# An antibody Fv against a Bacteroidota STAS/SEC14 domain-containing protein

Target sequence: MVVFDSEFLKITYDEANQAVLEEWKLYYGPKIELDSFRQPMLELVKAFKGNKATKWLADNTEQTRLNEKDQWWLEDHLYPQLVEAGLQHVALVNTKNILGTAIAKNSIRNLSRSVEIEIFNKNQDAKNWLGTI

Starting Fv: VH: QVQLVESGGNVVQPGRSLRLSCTASGFTLLYVVMHWVRQAPDKGLEWVAIILSRYNIQFYADSVKGRFTISRDNSKDTLYLQMNSLRAEDTAVYYCAKLIWAGGYYDDMDVWGQGTTVTVSS VL: DIQMTQSPSTLSASVGDRVTITCRASQSVDDEVAWYQQKPGKAPKLLIYKMSNLQSGVPSRFSGSGSGTEFTLTISGLQPDDFATYYCQQEYNLYTFGQGTKVEIK

A model of the two together, with the target as the first chain:
Amino acid sequence: MVVFDSEFLKITYDEANQAVLEEWKLYYGPKIELDSFRQPMLELVKAFKGNKATKWLADNTEQTRLNEKDQWWLEDHLYPQLVEAGLQHVALVNTKNILGTAIAKNSIRNLSRSVEIEIFNKNQDAKNWLGTI
Amino acid sequence: QVQLVESGGNVVQPGRSLRLSCTASGFTLLYVVMHWVRQAPDKGLEWVAIILSRYNIQFYADSVKGRFTISRDNSKDTLYLQMNSLRAEDTAVYYCAKLIWAGGYYDDMDVWGQGTTVTVSS
Amino acid sequence: DIQMTQSPSTLSASVGDRVTITCRASQSVDDEVAWYQQKPGKAPKLLIYKMSNLQSGVPSRFSGSGSGTEFTLTISGLQPDDFATYYCQQEYNLYTFGQGTKVEIK
């Protein structure tokens, strides 16, 4: 089920794996305005609540680092809402953004130590892992 | 006025330990990303460590991993570098720096201290 | 670690010259390259970030270009204040500086 789809981001609910998939496209970066980034990420929260999802696949293989302002917003606003919505498992697909991956892992674990976070180089490996849960 | 001042450089023997300090004025370390960068005599710049101060997450260059620890005390606006098991190749001027985060803001500027000298020799 | 290889190591030039310094990465670093200037006894100073963006207060005679694995810093109309050592730095996967390029008076 497609939740959000734009030139730079697709969010879907994968019923087979019971996971919300956040998958960035090739043209991420300075072209994304504040409202064009944050509003779609709030749709991720709605997808979690609406489907009672507990699994999140975040595929950032096509991303550079976020600017500082959006990075702080993720930590202060998005991650707490996902944890509150029932987040239990995160698959992070990222080969480029080692700092952003470390921030995400640390921030989510500080909010809930029961959330399991695994890092992958390939999208399919992340999907396979979420399917075994 | 934004300023960084390093201290704690000294002459020490191999295998010993040393702690460097870096005091910030004109801004708070709580929200910034801080680095240590070193420069051996007549050599180029070498990145040493980063602390993501908001998150208290650290990364190190391979040459110092396991021996050096970057840390901070937000109540004193002070950054630290604990250097253990010092080697001759650690001899350098050590700079603390606030470097521009990815993407940058138009008025954001890098800030460097004056450096503090560490000499490791027998 | 990603290696950054600068060329040349030393460059002799006269005031008014156009100077080009090259930096090669051991793998693609997209546009995540910065350039720094350092004068003797001084801390480095940022000139260019994210490959081609001129830092505030840096003269417009400085410019950066490149892609992926090959990057250049250009100084058009070299001035006396520009005799210094220049470093590239990748910011793609942690941080690595090039070896430096010393620009000297001919």

The site on this STAS/SEC14 domain-containing protein spans two helical stretches and nearby loops. One stretch surrounds W72 with charged E68, K69, E75 and D76. The other offers hydrophobic I98, L99, A102 and I103, followed by N106. The loops add R65, N67, K96 and N97.

Antibody residues are marked HC (heavy chain) or LC (light chain), and unmarked residues belong to the target. Numbering is sequential along each chain. All structures are computed, and each outcome comes from comparing predicted interfaces, not from measurement. Each variant is made from the working design, the best so far.

## CDR-H2 and its surroundings

What happens with HC L52->G and LC Y92->F? Predicted binding is weaker. HC L52 rests on L99 and I103, and LC Y92 lies against K96. Glycine removes a side chain suited to that hydrophobic patch, a plausible cost, but the variant cannot be placed reliably and neither mutation is tested alone.

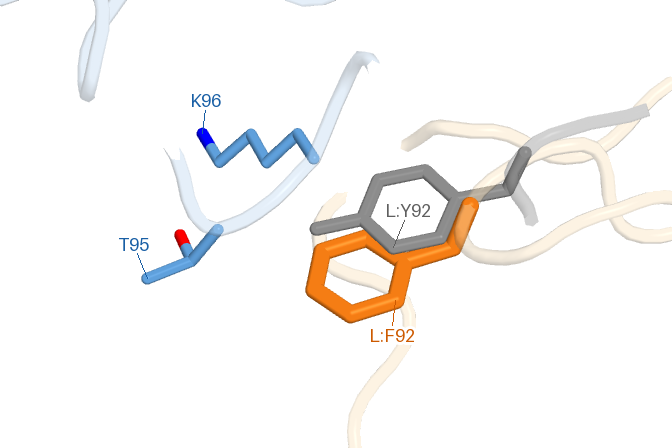
LC Y92->F beside T95 and K96, with the old side chain gray, the new one orange and target residues blue. Dashes in these pictures mark polar contacts in a single prediction; the discussion ignores those that don't recur across predictions.

How do HC R54->Q and LC N93->F fare? They are predicted to impair binding. HC R54 lies on W72 and forms salt bridges with E75 and D76, while LC N93 grazes I98. The shorter, neutral glutamine may suit the W72 surface less well, though the new contacts are uncertain.

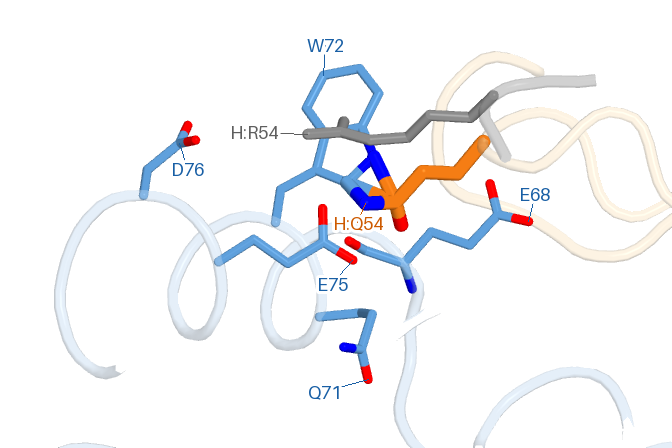
HC R54->Q near W72, E75 and D76.

What about HC F59->V with HC Y105->R? This variant underperforms in silico. HC F59 covers I98, L99 and A102, and HC Y105 leans on K69. No dependable arrangement emerges, but valine may be too small for the patch, and arginine could bring like charge toward K69.

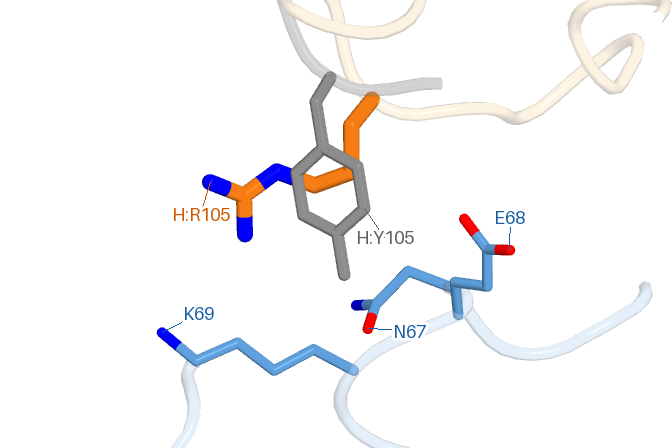
HC Y105->R superposed near N67, E68 and K69.

Do HC Y31->E and HC R54->H make a difference? Predicted affinity is about the same, so they are not kept. HC E31 meets K69, where the tyrosine met W72. HC H54 loses the salt bridges but stays against W72, hydrogen-bonding to it and, through backbone, to E68. HC S53 also bonds to E68, while HC W101 loses contact with L66, N67 and E68. Gains and losses may cancel.

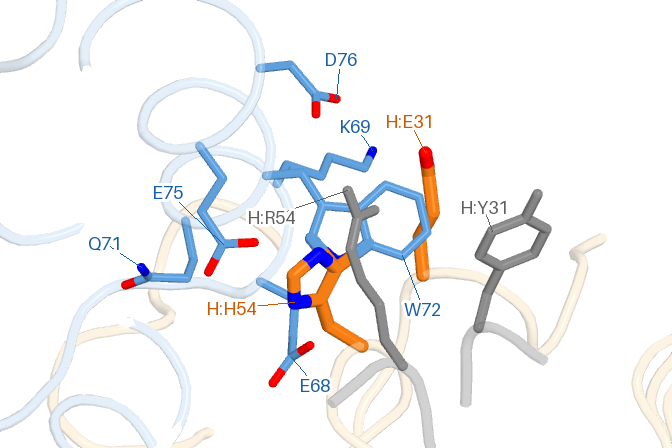
HC R54->H and HC Y31->E among E68, K69, W72, E75 and D76.

What follows from HC Y31->F and HC Y55->I? Predicted affinity decreases. HC Y31 touches W72, while HC Y55 contacts I103 and hydrogen-bonds to E75. Isoleucine's side chain cannot make that bond, a possible explanation that the uncertain model cannot confirm.

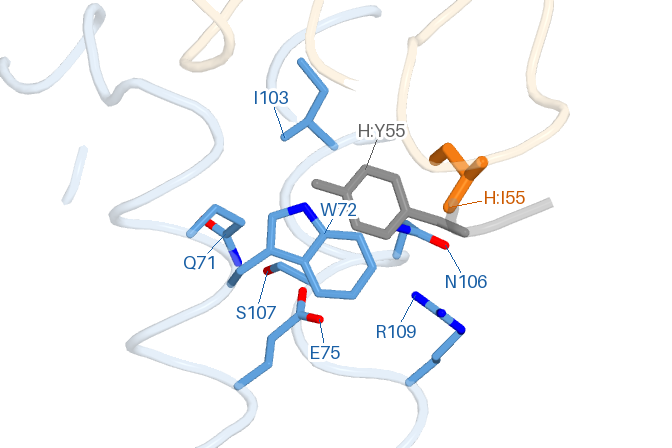
HC Y55->I near E75, I103 and N106.

How does the site respond to HC I50->K and LC Y95->K? Predicted binding is far weaker. HC I50 brushes L99, and LC Y95 hydrogen-bonds to R65. The lysines have no trustworthy placement, but positive charge probably sits poorly beside a leucine and an arginine.

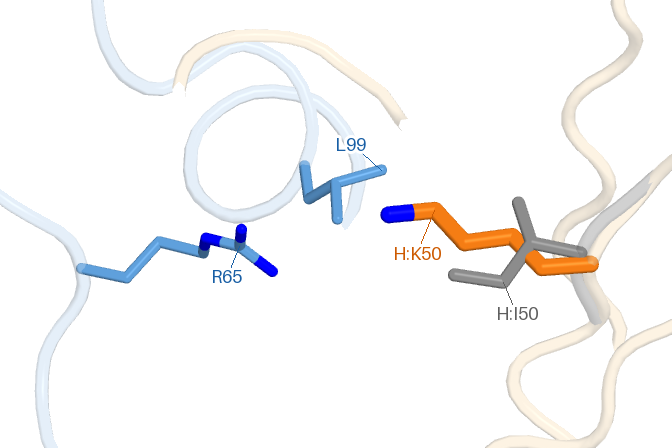
HC I50->K superposed near R65 and L99.

## CDR-H3 and the neighboring heavy-chain loops

What do HC I57->R and HC G104->Y do? They are predicted to improve binding, and both enter the working design. HC I57 lay against A102, I103 and N106, whereas the arginine only skims N106. HC Y104 reaches L66, where glycine had no steady partner. The Fv shifts, bringing HC Y31 onto K69 and HC S53 into a hydrogen bond with E68, while HC Y55 leaves I103 and HC W101 leaves L66 and N67. The added ring or the new seating may help, but neither mutation can take sole credit.

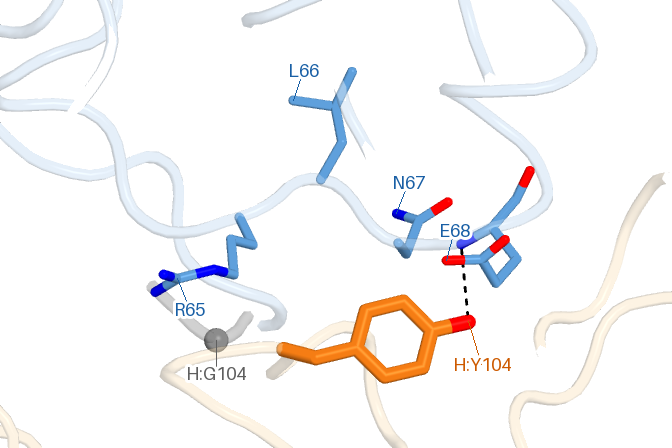
HC G104->Y superposed near R65, L66, N67 and E68.

Where do HC R57->Y and HC Y105->R lead? Predicted affinity decreases sharply. HC R57 and HC Y105 only graze N106 and T64, respectively, and the variant's position is unresolved, so the contacts do not explain the drop.

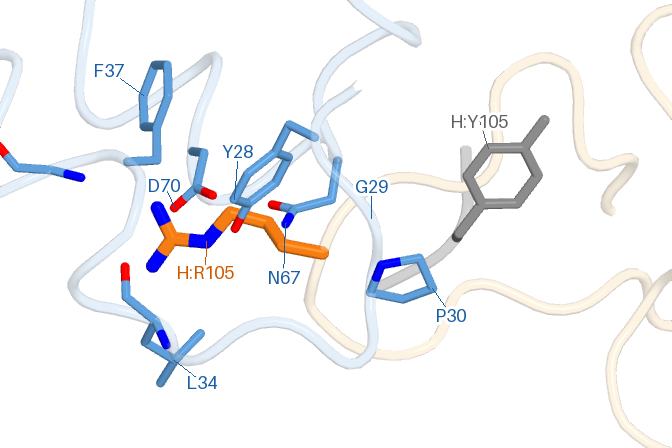
HC Y105->R superposed near P30, R38, N67 and D70.

What is the effect of HC Y55->R with HC Y104->F? The pair is predicted to impair binding greatly. HC Y55 hydrogen-bonds to E75 and now rests on N106 and R109, while HC Y104 touches L66. Arginine might repel R109 or fit less well than a ring, but no reliable complex is available to check.

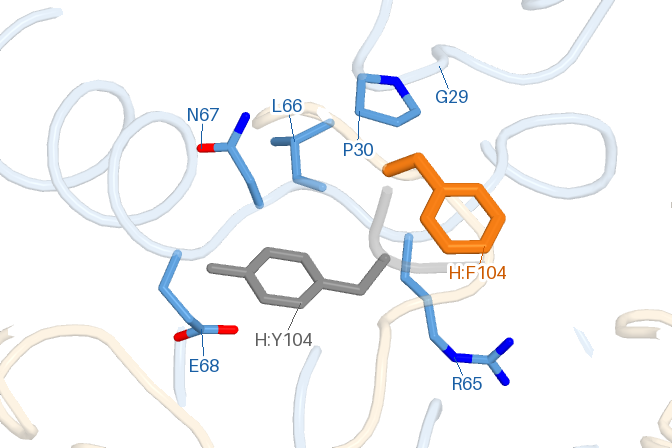
HC Y104->F superposed near P30, R65 and L66.

And if HC Y55->N accompanies HC Y104->F? Predicted binding is again far weaker, with no clear placement. Asparagine may be too short to span E75, N106 and R109. Since it is neutral, repulsion alone cannot explain both results; losing the HC Y55 ring or the HC Y104 hydroxyl could.

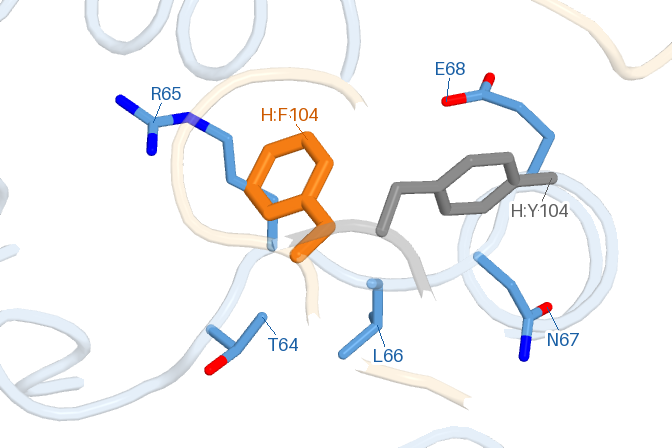
HC Y104->F superposed near T64, L66 and E68.

What comes of HC F59->Y and HC A102->M? The variant underperforms by a wide margin in silico. HC Y59 keeps the contact with L99 but loses that with the target's A102, and HC M102 gives up alanine's contact with R65. The Fv moves, and HC Y55 leaves N106 and R109. These positions may have little room for extra bulk.

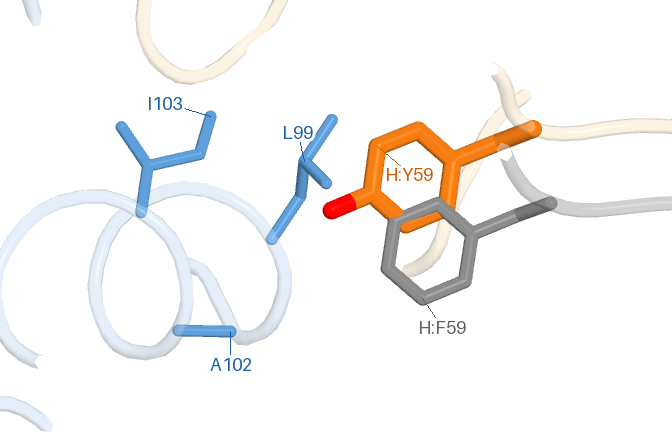
HC F59->Y beside L99, A102 and I103.

How about HC V33->N and HC W101->F? Predicted affinity decreases steeply. HC V33 sits against E68, and HC W101 spans R65 and I103. A smaller ring may fail to bridge them, although the variant's geometry remains uncertain.

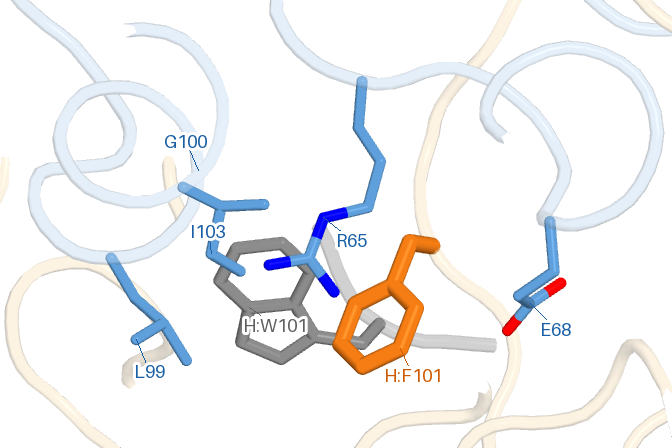
HC W101->F near R65, L99 and I103.

## CDR-L3 and the heavy-chain contacts

What changes with HC Y105->N and LC Y92->I? The variant outperforms in silico and becomes the working design. HC N105 trades tyrosine's faint touch on T64 for one on N67. LC I92 preserves the packing on K96 and the backbone hydrogen bond with I98, suggesting that no ring is needed there. Elsewhere, HC Y55 leaves N106 and R109. These contacts do not readily explain the gain.

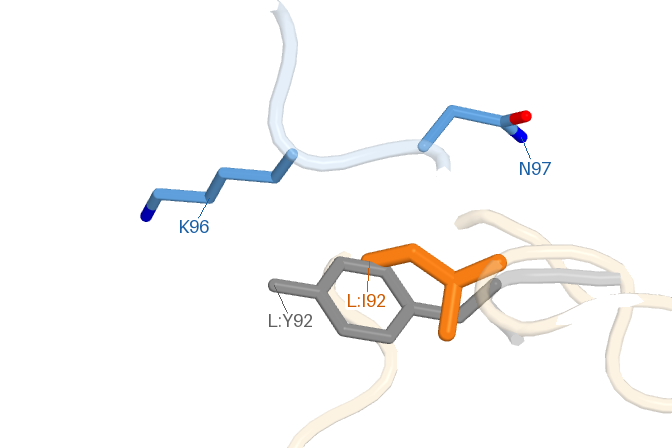
LC Y92->I superposed beside K96 and N97.

How do HC Y31->F and HC R57->L compare? Predicted binding is weaker. HC F31 keeps tyrosine's contacts with K69 and W72. HC R57 by now rests on N106, whereas leucine only brushes it and A102. Although HC R54 and HC Y55 gain packing, the lost polar groups may matter more.

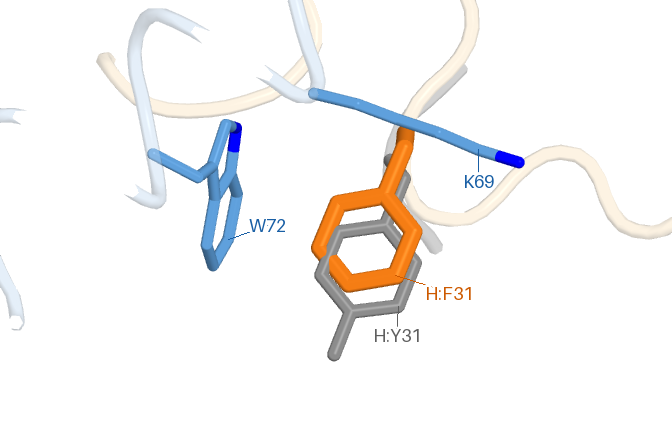
HC Y31->F beside K69 and W72.

What results from HC L52->P and HC Y104->F? They are predicted to impair binding. HC Y104 has no steady partner at this stage, while phenylalanine meets R65, L99, G100 and I103 and makes a backbone hydrogen bond with E68. However, proline gives up leucine's contact with I103 and merely grazes E68, and HC R57 leaves N106. Those losses, or proline's constraint on the loop, may outweigh the gains.

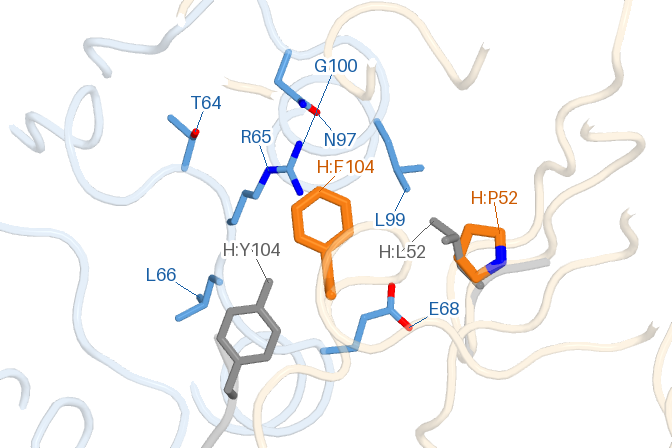
HC Y104->F and HC L52->P superposed near R65, E68, L99 and G100.

## The whole interface

The best design carries HC I57->R, HC G104->Y, HC Y105->N and LC Y92->I. Its predicted binding is far stronger than that of the starting Fv, and its interface is modelled with moderate confidence.

Final Fv: VH: QVQLVESGGNVVQPGRSLRLSCTASGFTLLYVVMHWVRQAPDKGLEWVAIILSRYNRQFYADSVKGRFTISRDNSKDTLYLQMNSLRAEDTAVYYCAKLIWAGYNYDDMDVWGQGTTVTVSS VL: DIQMTQSPSTLSASVGDRVTITCRASQSVDDEVAWYQQKPGKAPKLLIYKMSNLQSGVPSRFSGSGSGTEFTLTISGLQPDDFATYYCQQEINLYTFGQGTKVEIK

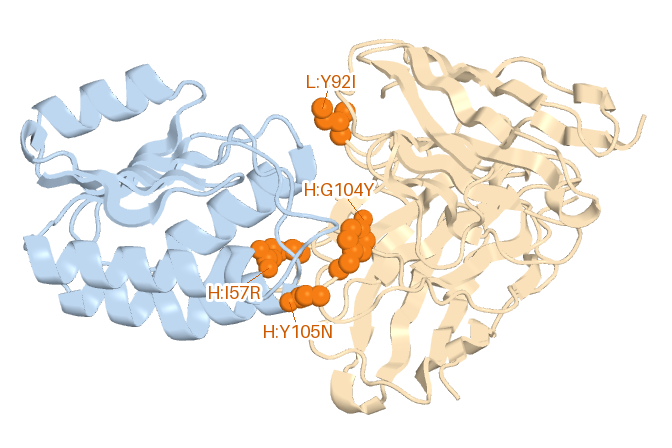
The whole complex, with the target pale blue, the Fv pale orange and the mutated side chains as orange spheres.

Because mutations come in pairs, preferences at single positions are inferences. Around W72, the predictions favor flat side chains with polar groups: HC Y31 on K69 and W72, HC Y55 bonding to E75, and HC R54 pairing with E75 and D76, although one variant holds level without those salt bridges. Small, polar HC S53 adds hydrogen bonds to E68 and W72.

On the hydrophobic helix, they favor nonpolar HC L52 and HC F59. R65 is met by the broad ring of HC W101 and by acidic LC E32 and LC E91. The favored combination also includes arginine at HC 57, tyrosine at HC 104, a small neutral residue at HC 105 and an aliphatic one at LC 92.

The predictions argue against trimming the hydrophobic contacts, replacing HC Y55 or HC Y104, enlarging HC 59 and HC 102 together, or adding positive charge at HC 50, HC 105 or LC 95.